Minibinder design against a Dracunculus medinensis AB hydrolase-1 domain-containing protein

Target sequence, which may be one domain of the protein: MFFLSSNSSSAKFVWSDKSSKSSRRNSLQSPICLTFLDTLPIGSSIGTVVALHGAPGSHNDFKYMAVLFDNQQIRMIGINFPGYGYTSGNENIFFESDRICFVQQIVERLNLDKITFLGHSRGAVTAMKLGLINKVIIVFHL

Starting binder, 91 residues: SEEIEELAEEIEELIEKLAELEASDDDDDEEEEEVAMELIVKIIRNGFVVLDGDPEAAKKLARVKKVIKKKGIKNPDLAVFLDVFEKLASQ

Backbone model:
């Protein structure tokens, strides 16, 4: 059984577009109303898995694994990217670098520590890149 | 009570079960996937103990990779996962 313990929050992401001189290509966005699954909001002394869904998808890509993580007292944060789940925004203007930045801001905003990344399909690419920056990556073929 | 030893035993049991399911070639793909997921979750659990700096957990994780190879397990997600997790465990 899944717990949907997510909250809707307004998060403004300000991106620096280092590769473009055109202001039209900057990701200066209106606030994004983030929805996500958090299986253990009080935190875990064991560790936290940040789970990144594929396309199409949502945090529900990991609903079975969320139960398994919970049984091990591991916190799982199931992120919904813009345009998926009930997270606002448009996925057609949200590219890989934006997904990386989005996840990094969520990690910072939630003050997550001792984390690893888990990815499914397209989300596995994002997780791999984040893992190379931070910690561990998992890739599934479902 | 040795949590690390109990975890290692559970991991080895799941490895054996996954090897049997892969070898059986029946149409129980759902059970095979469920066992693989549970195995991955428990390996991640061990990895968090490695991140705490526990050398016994690091030895168990290295052993897990060897056992998976010896059993001929072909799950591609496990192969990728173990390579990445091994890099973390060696830090």
């Amino acid at each position: 059984m899944f717990f949907l313990s997510s909250n809707s929050s307004s998060a403004k992401f300000v991106w620096s577009d280092k590769s473009s001189k055109s202001s039209r290509r900057n990701s200066l966005q209106s606030p994004i109303c983030l929805t996500f699954l958090d299986t253990l909001p009080i935190g875990s002394s064991i560790g936290t898995v940040v789970a990144l869904h594929g396309a199409p998808g949502s945090h529900n890509d990991f609903k079975y694994m969320a139960v398994l993580f919970d049984n091990q007292q591991i916190r799982m944060i199931g992120i919904n990217f813009p345009g998926y789940g009930y997270t606002s925004g448009n996925e057609n203007i949200f590219f890989e670098s934006d997904r990386i930045c989005f996840v990094q801001q969520i990690v910072e905003r939630l003050n997550l520590d001792k984390i690893t990344f888990l990815g499914h399909s397209r989300g596995a690419v994002t997780a791999m890149k984040l893992g190379l920056i931070n910690k561990v990556i998992i890739v599934f073929h479902l | 009570s040795e949590e690390i030893e109990e975890l290692a035993e559970e991991i080895e049991e799941l490895i054996e079960k996954l090897a049997e399911l892969e070898a059986s070639d029946d149409d129980d793909d759902e059970e095979e996937e469920e066992v693989a997921m549970e195995l991955i979750v428990k390996i991640i659990r061990n990895g968090f103990v490695v991140l705490d700096g526990d050398p016994e957990a690091a030895k168990k994780l290295a052993r897990v990779k060897k056992v998976i190879k010896k059993k001929g397990i072909k799950n591609p997600d496990l192969a990728v996962f173990l390579d990445v997790f091994e890099k973390l465990a060696s830090q």

The site on the target is largely hydrophobic. It takes in helical residues (Tyr64, Met65, Leu68, Phe69, Gln72), strand residues (Thr48, Val49, Thr116) and loop residues (Ile46, Gly47, Ile74, Lys114 and the stretch from Lys135 to Leu142). The starting binder meets it mainly with helix 2, while helix 4 lies near the C-terminal stretch.

All structures and outcomes here come from computational predictions assessed at the interface, and none is measured. Each variant makes one replacement in the incumbent, the best design so far, and is compared with it. Replaced residues always belong to the binder.

1. Phe85 to Tyr, in helix 4, ranks far lower. Phe85 has no consistent contact with the target, and with Tyr the binder can no longer be placed reliably. No lost contact at this position explains the result. The added hydroxyl may be poorly accommodated in the binder's own packing.

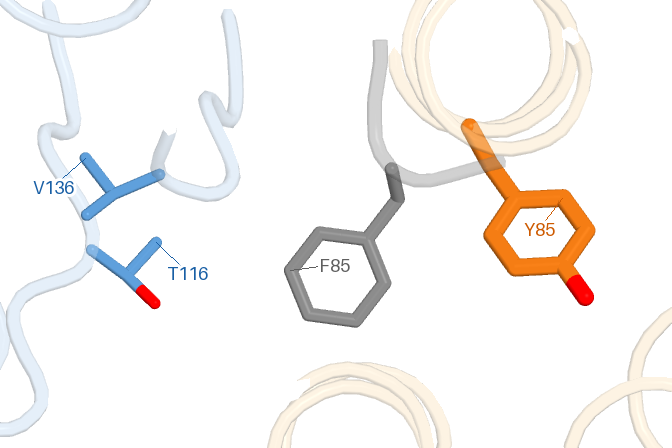
Phe85 to Tyr near target Thr116 and Val136, with the old side chain in gray, the new one in orange and target residues in blue. Throughout, dashed lines are the polar contacts of just the one model drawn; a bond that most other predictions lack is treated as absent in the text.

2. Glu38 to Phe, in helix 2, is computed to be highly unfavorable. Glu38 only grazes target Leu68, and the variant has no dependable binding mode. An aromatic ring might seem a good partner for leucine, but this peripheral position may lack room for one or prefer a polar group.

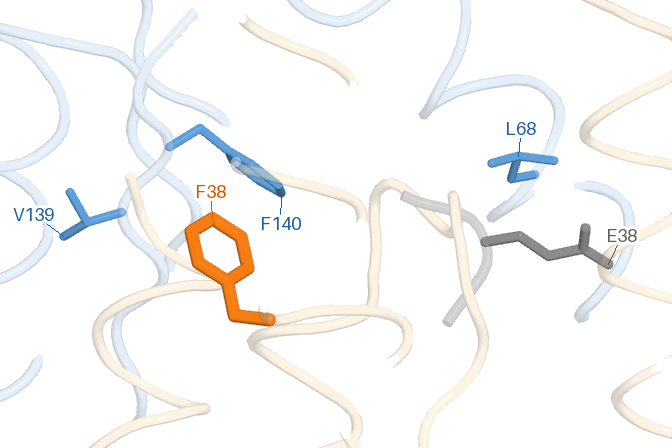
Glu38 to Phe, with the variant laid onto the earlier pose, near target Leu68, Val139 and Phe140.

3. With Val41 to Trp, in helix 2, the modelled interaction gets much weaker. Val41 rests against target Leu68 and Phe69, whereas the Trp variant settles into no credible arrangement. The space probably suits a small hydrophobic side chain, and an indole could hold the helices apart.

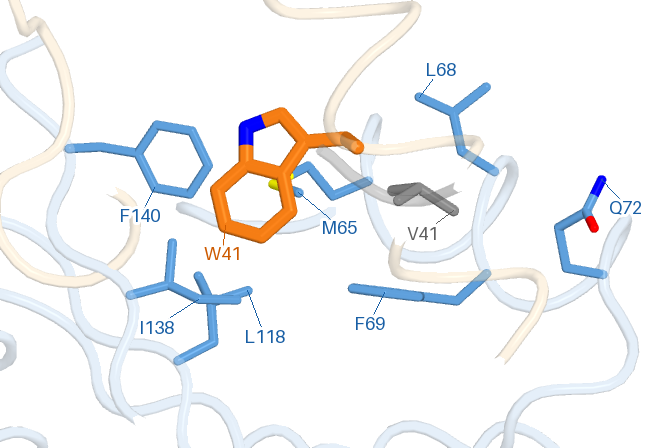
Val41 to Trp, with the variant laid onto the earlier pose, among target Met65, Leu68, Phe69 and Gln72.

4. Phe48 to Leu, in helix 2, is predicted to bind far more weakly. Phe48 spreads across target Ile46, Gly47, Thr48, Val49, Ile74, Lys114 and Thr116. Leu keeps Ile46, Gly47 and Ile74 but loses the rest. Being hydrophobic appears insufficient here, since the smaller side chain covers only part of the patch.

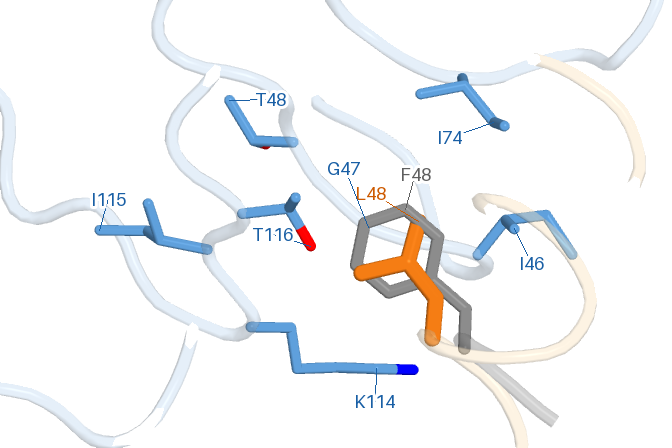
Phe48 to Leu beside target Ile46, Gly47, Thr48, Ile74, Lys114 and Thr116.

5. Phe48 to Asp also ranks far lower, and the position of the binder becomes uncertain. Target Lys114 could in principle pair with a carboxylate. However, Asp gives up the ring's broad surface and brings a charge toward target Ile46 and Ile74, where shedding its water is likely to be costly.

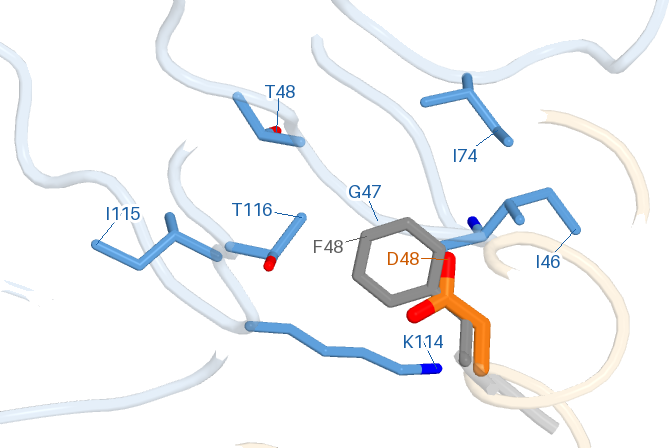
Phe48 to Asp, with the variant laid onto the earlier pose, near target Ile46, Ile74, Lys114 and Thr116.

6. Arg45 to Asp, in helix 2, makes the modelled interaction much weaker. Arg45 lies along target Ile46 and Ile74 and hydrogen bonds to the backbone of Gln72. With Asp, no trustworthy complex emerges. A short acid presumably cannot supply arginine's long nonpolar stem, and it cannot donate a hydrogen bond to a backbone carbonyl.

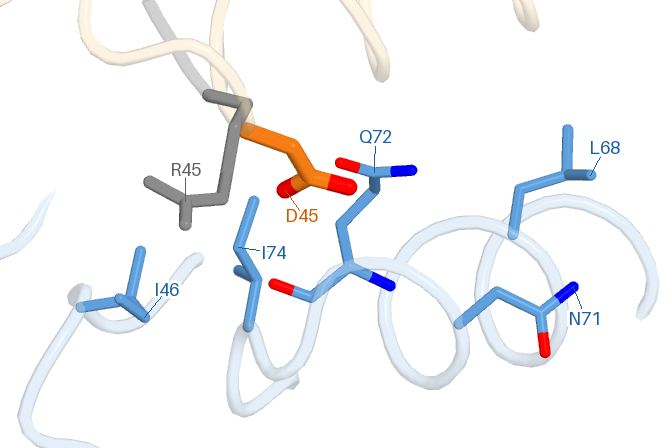
Arg45 to Asp, with the variant laid onto the earlier pose, near target Ile46, Gln72 and Ile74.

7. Asp52 to Leu, in helix 2, is computed to be strongly unfavorable. Asp52 forms a salt bridge with target Lys114, which Leu cannot do, and the variant's placement is unreliable. The charge pair may help position the helix, as it involves the same lysine that Phe48 leans on.

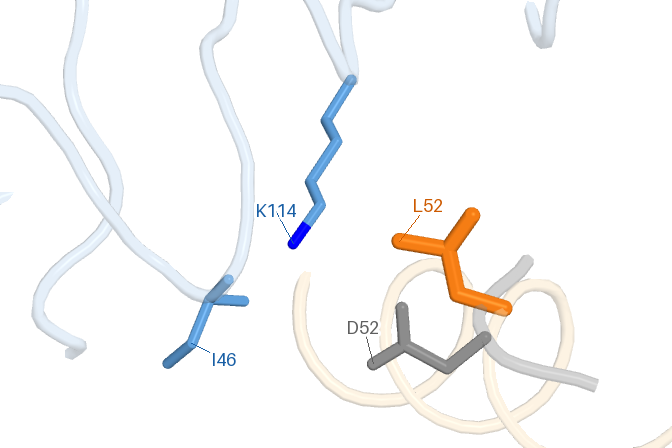
Asp52 to Leu near target Ile46 and Lys114.

8. Leu7 to Phe, in helix 1, ranks lower. Leu7 brushes target Gln72, while Phe makes no lasting contact. Elsewhere, binder Arg45 gains contact with target Gln72 and binder Leu88 with target Lys135. These changes do not readily explain the decline, though the larger ring may shift the binder's helices.

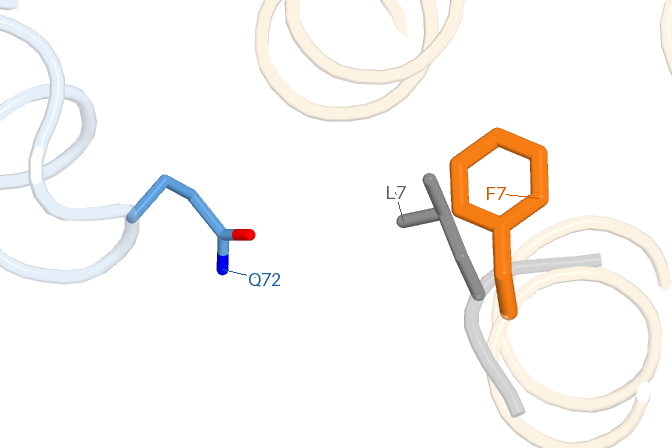
Leu7 to Phe near target Gln72.

9. For Leu88 to Asp, in helix 4, predicted binding is far weaker. Leu88 only just reaches target Val136, yet with Asp the model finds no convincing fit. A charge may be unwelcome beside that valine, or the leucine may help hold the binder together.

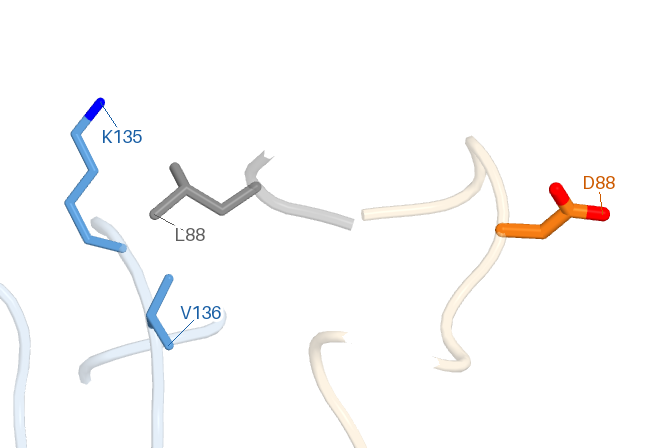
Leu88 to Asp, with the variant laid onto the earlier pose, near target Lys135 and Val136.

10. Val41 to Arg ranks far lower. The valine's contacts with target Leu68 and Phe69 give way to a complex with no well-defined geometry. Arg and Trp differ greatly in chemistry but are both much larger than Val, which points to limited space. Burying a charge would probably add to the cost.

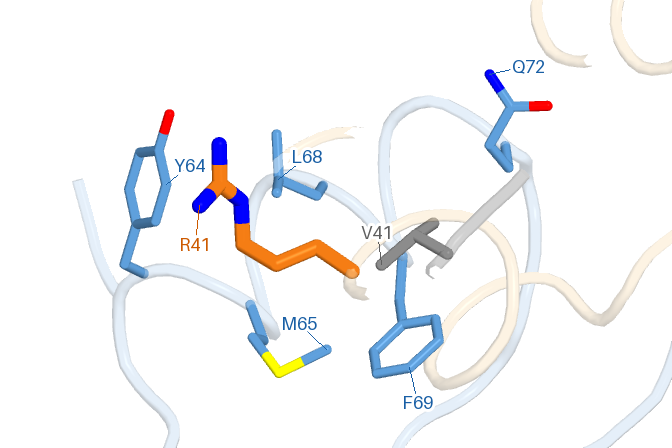
Val41 to Arg, with the variant laid onto the earlier pose, among target Met65, Leu68, Phe69 and Gln72.

11. Phe48 to Gln weakens the modelled interaction greatly and leaves the binding mode in doubt. Gln is uncharged and longer than Asp, so charge alone is unlikely to be the difficulty at this position. A flexible amide seems a poor substitute for a flat nonpolar ring against target Ile46, Gly47 and Ile74.

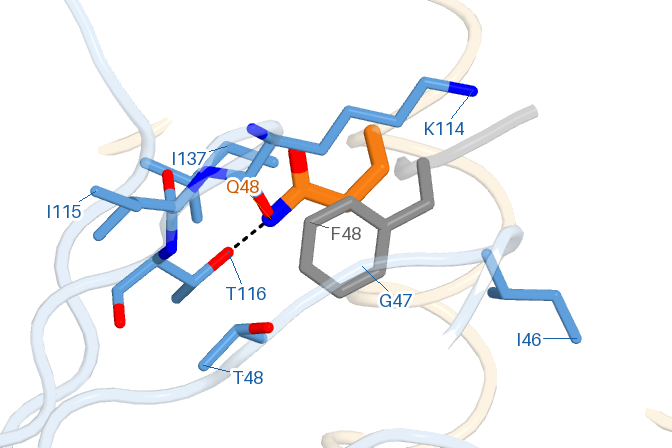
Phe48 to Gln near target Ile46, Gly47, Thr48, Lys114 and Thr116.

12. Asp77 to Thr, in helix 4, ranks about the same. Both side chains sit against target His141, suggesting that this contact does not need a negative charge. The hydrogen bond from binder Arg45 to the backbone of target Gln72 disappears with little net effect. The starting design remains the incumbent.

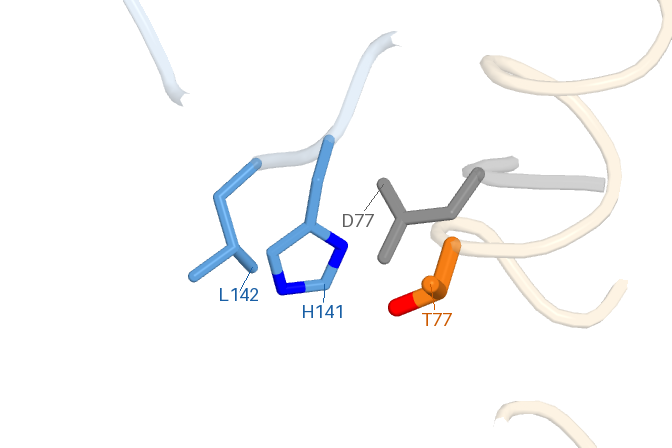
Asp77 to Thr, with the old binder laid onto the new pose, beside target His141 and Leu142.

13. With Val84 to Ser, in helix 4, the modelled interaction gets stronger. Val84 has no stable contact with the target, while Ser lightly touches target Ile138 and Val139. The hydrogen bond from binder Arg45 to target Gln72 is lost here too. Such faint new contacts hardly explain the gain, but a smaller, polar side chain may let helix 4 approach the loop's backbone. This variant becomes the incumbent.

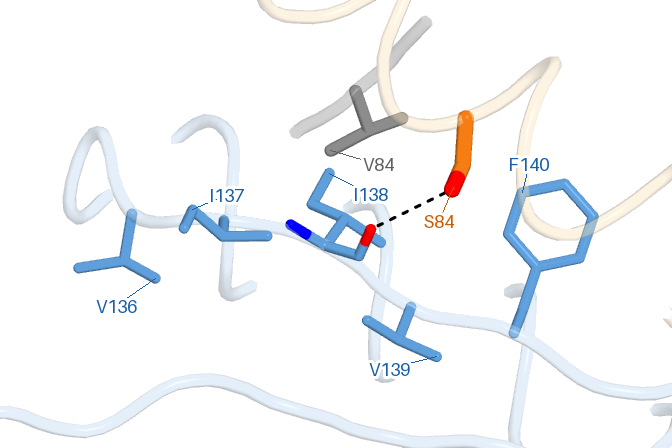
Val84 to Ser beside the target stretch from Val136 to Phe140.

14. Arg45 to Ile is computed to be very unfavorable. In the incumbent, Arg45 lies against target Ile46 and Ile74. Ile keeps Ile74 and gains Gln72 but loses Ile46. Binder Phe48 also loses target Ile46, while binder Ile40 picks up target Met65. Together with the Asp result, this suggests that arginine's reach matters and that a shorter side chain, acidic or hydrophobic, cannot replace it.

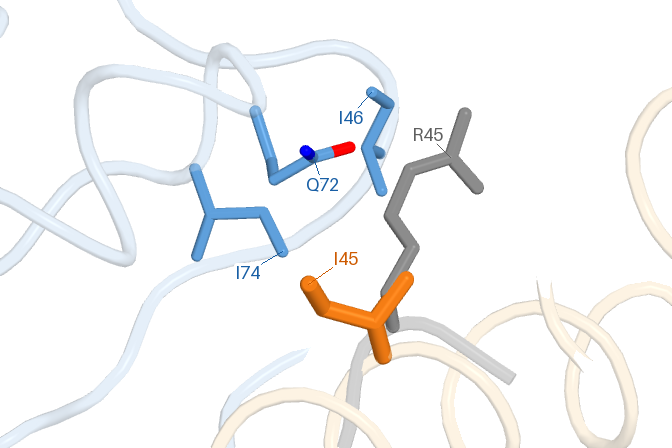
Arg45 to Ile among target Ile46, Gln72 and Ile74.

15. Phe48 to His is predicted to bind much more weakly. His stays against target Lys114 and hydrogen bonds to its backbone and to Thr116, but it loses Ile46, Gly47, Val49 and Ile74. Binder Met37 loses target Tyr64 and binder Arg45 loses target Ile74, while binder Val41 gains target Gln72. The new hydrogen bonds apparently cannot make up for the lost nonpolar coverage.

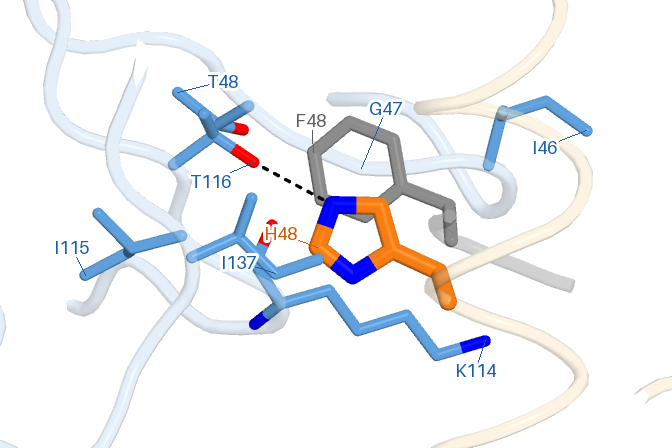
Phe48 to His near target Ile46, Gly47, Lys114 and Thr116.

16. Lys42 to Arg, in helix 2, ranks far lower. Lys42 makes only glancing contact with target Gln72, yet the Arg variant cannot be docked with any certainty. The charge is unchanged, and the contacts do not account for so large an effect.

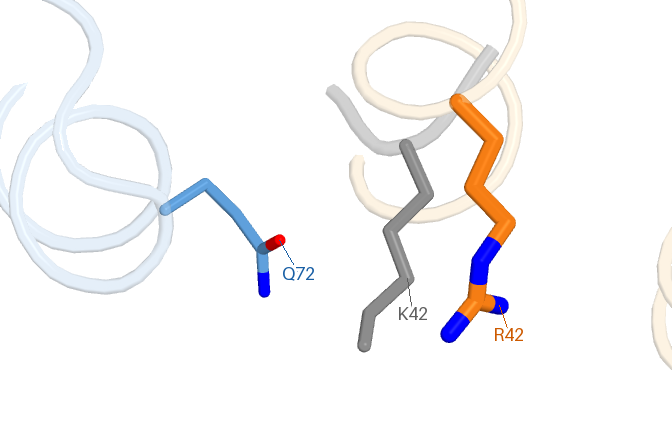
Lys42 to Arg near target Gln72.

17. Phe81 to Ile, in helix 4, is predicted to bind more tightly. Phe81 only skims target Val139, whereas Ile nestles against target Ile138. The compact, branched side chain probably fits this aliphatic stretch better than the ring does. The variant becomes the incumbent, carrying both Ser84 and Ile81.

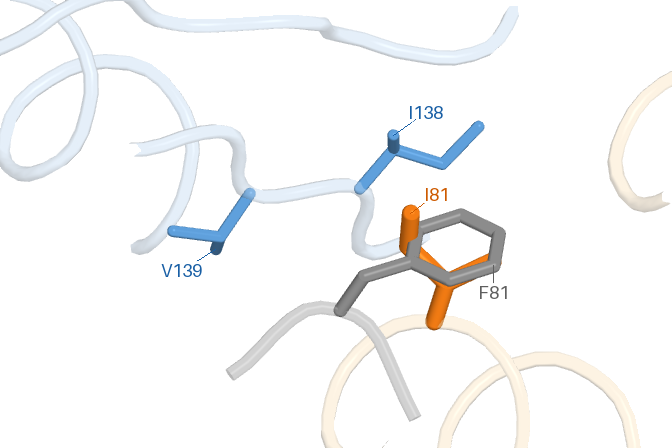
Phe81 to Ile, with the old binder laid onto the new pose, beside target Ile138 and Val139.

18. Met37 to Gln, in helix 2, leaves the modelled interaction essentially unchanged. In the incumbent, Met37 touches target Tyr64, Met65 and Phe140, and Gln retains only Met65. The contacts with the aromatic residues seem to add little, or their loss is offset, and a polar side chain of similar length is tolerated. The incumbent keeps Met37.

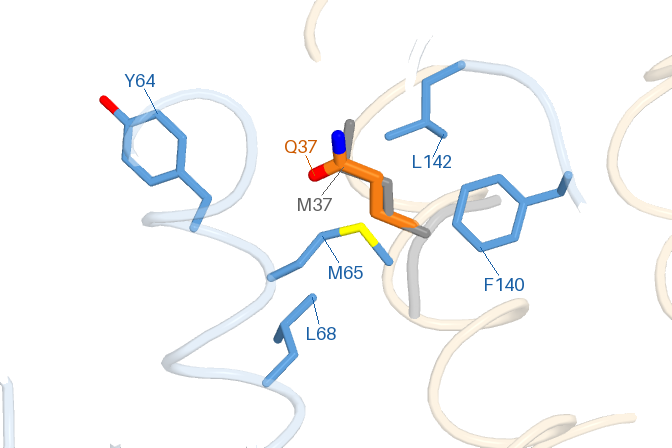
Met37 to Gln among target Tyr64, Met65, Leu68, Phe140 and Leu142.

The best design carries Val84 to Ser and Phe81 to Ile. It ranks far higher than the start, and its interface is predicted with confidence.

Final binder: SEEIEELAEEIEELIEKLAELEASDDDDDEEEEEVAMELIVKIIRNGFVVLDGDPEAAKKLARVKKVIKKKGIKNPDLAVILDSFEKLASQ

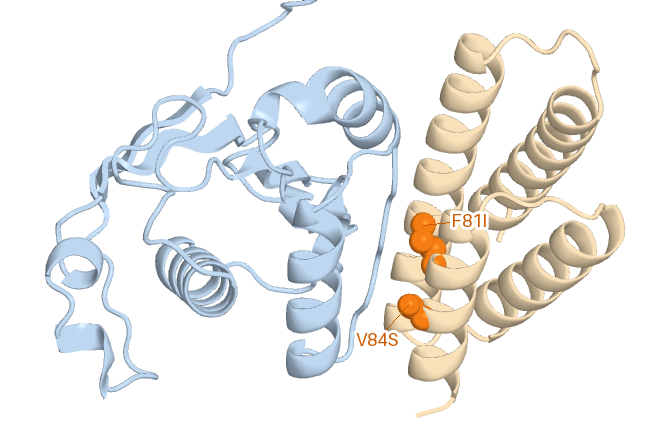
The final complex, with the target in pale blue, the binder in pale orange and the side chains that differ from the start as orange spheres.

In this model, helix 4 runs along the target's C-terminal stretch. Binder Leu88 meets Val136, Ile81 meets Ile138, Val80 meets Val139, and Asp77 meets Phe140 and His141. Binder Ser84 and Asp77 hydrogen bond to the backbone of target Ile137 and His141, respectively. On helix 2, Arg45 again bonds to the backbone of target Gln72, Ile44 touches target Phe69 and Ile138, and Glu33 and Glu34 reach target Leu142 and Tyr64, respectively.

For this target, the predictions favor a binder anchored through helix 2. Position 48 needs a broad nonpolar ring over the patch around target Ile46, Ile74, Lys114 and Thr116, and Phe ranks far above Leu, Asp, Gln and His. Position 41 suits a small hydrophobic residue against target Leu68 and Phe69. Position 45 favors the long side chain of Arg, although its hydrogen bond comes and goes, and position 52 favors an acid paired with target Lys114.

On helix 4, the predictions favor smaller side chains facing the target loop, with Ile at 81 and Ser at 84, while retaining Leu at 88. Positions 37 and 77 tolerate Gln and Thr without gain. They argue against bulk at 41, polar groups at 48, shorter side chains at 45 and removal of the charge at 52. They also argue against treating marginal positions as free to change, since the replacements tried at 7, 38, 42, 85 and 88 all rank lower even though the original residues have little or no contact with the target.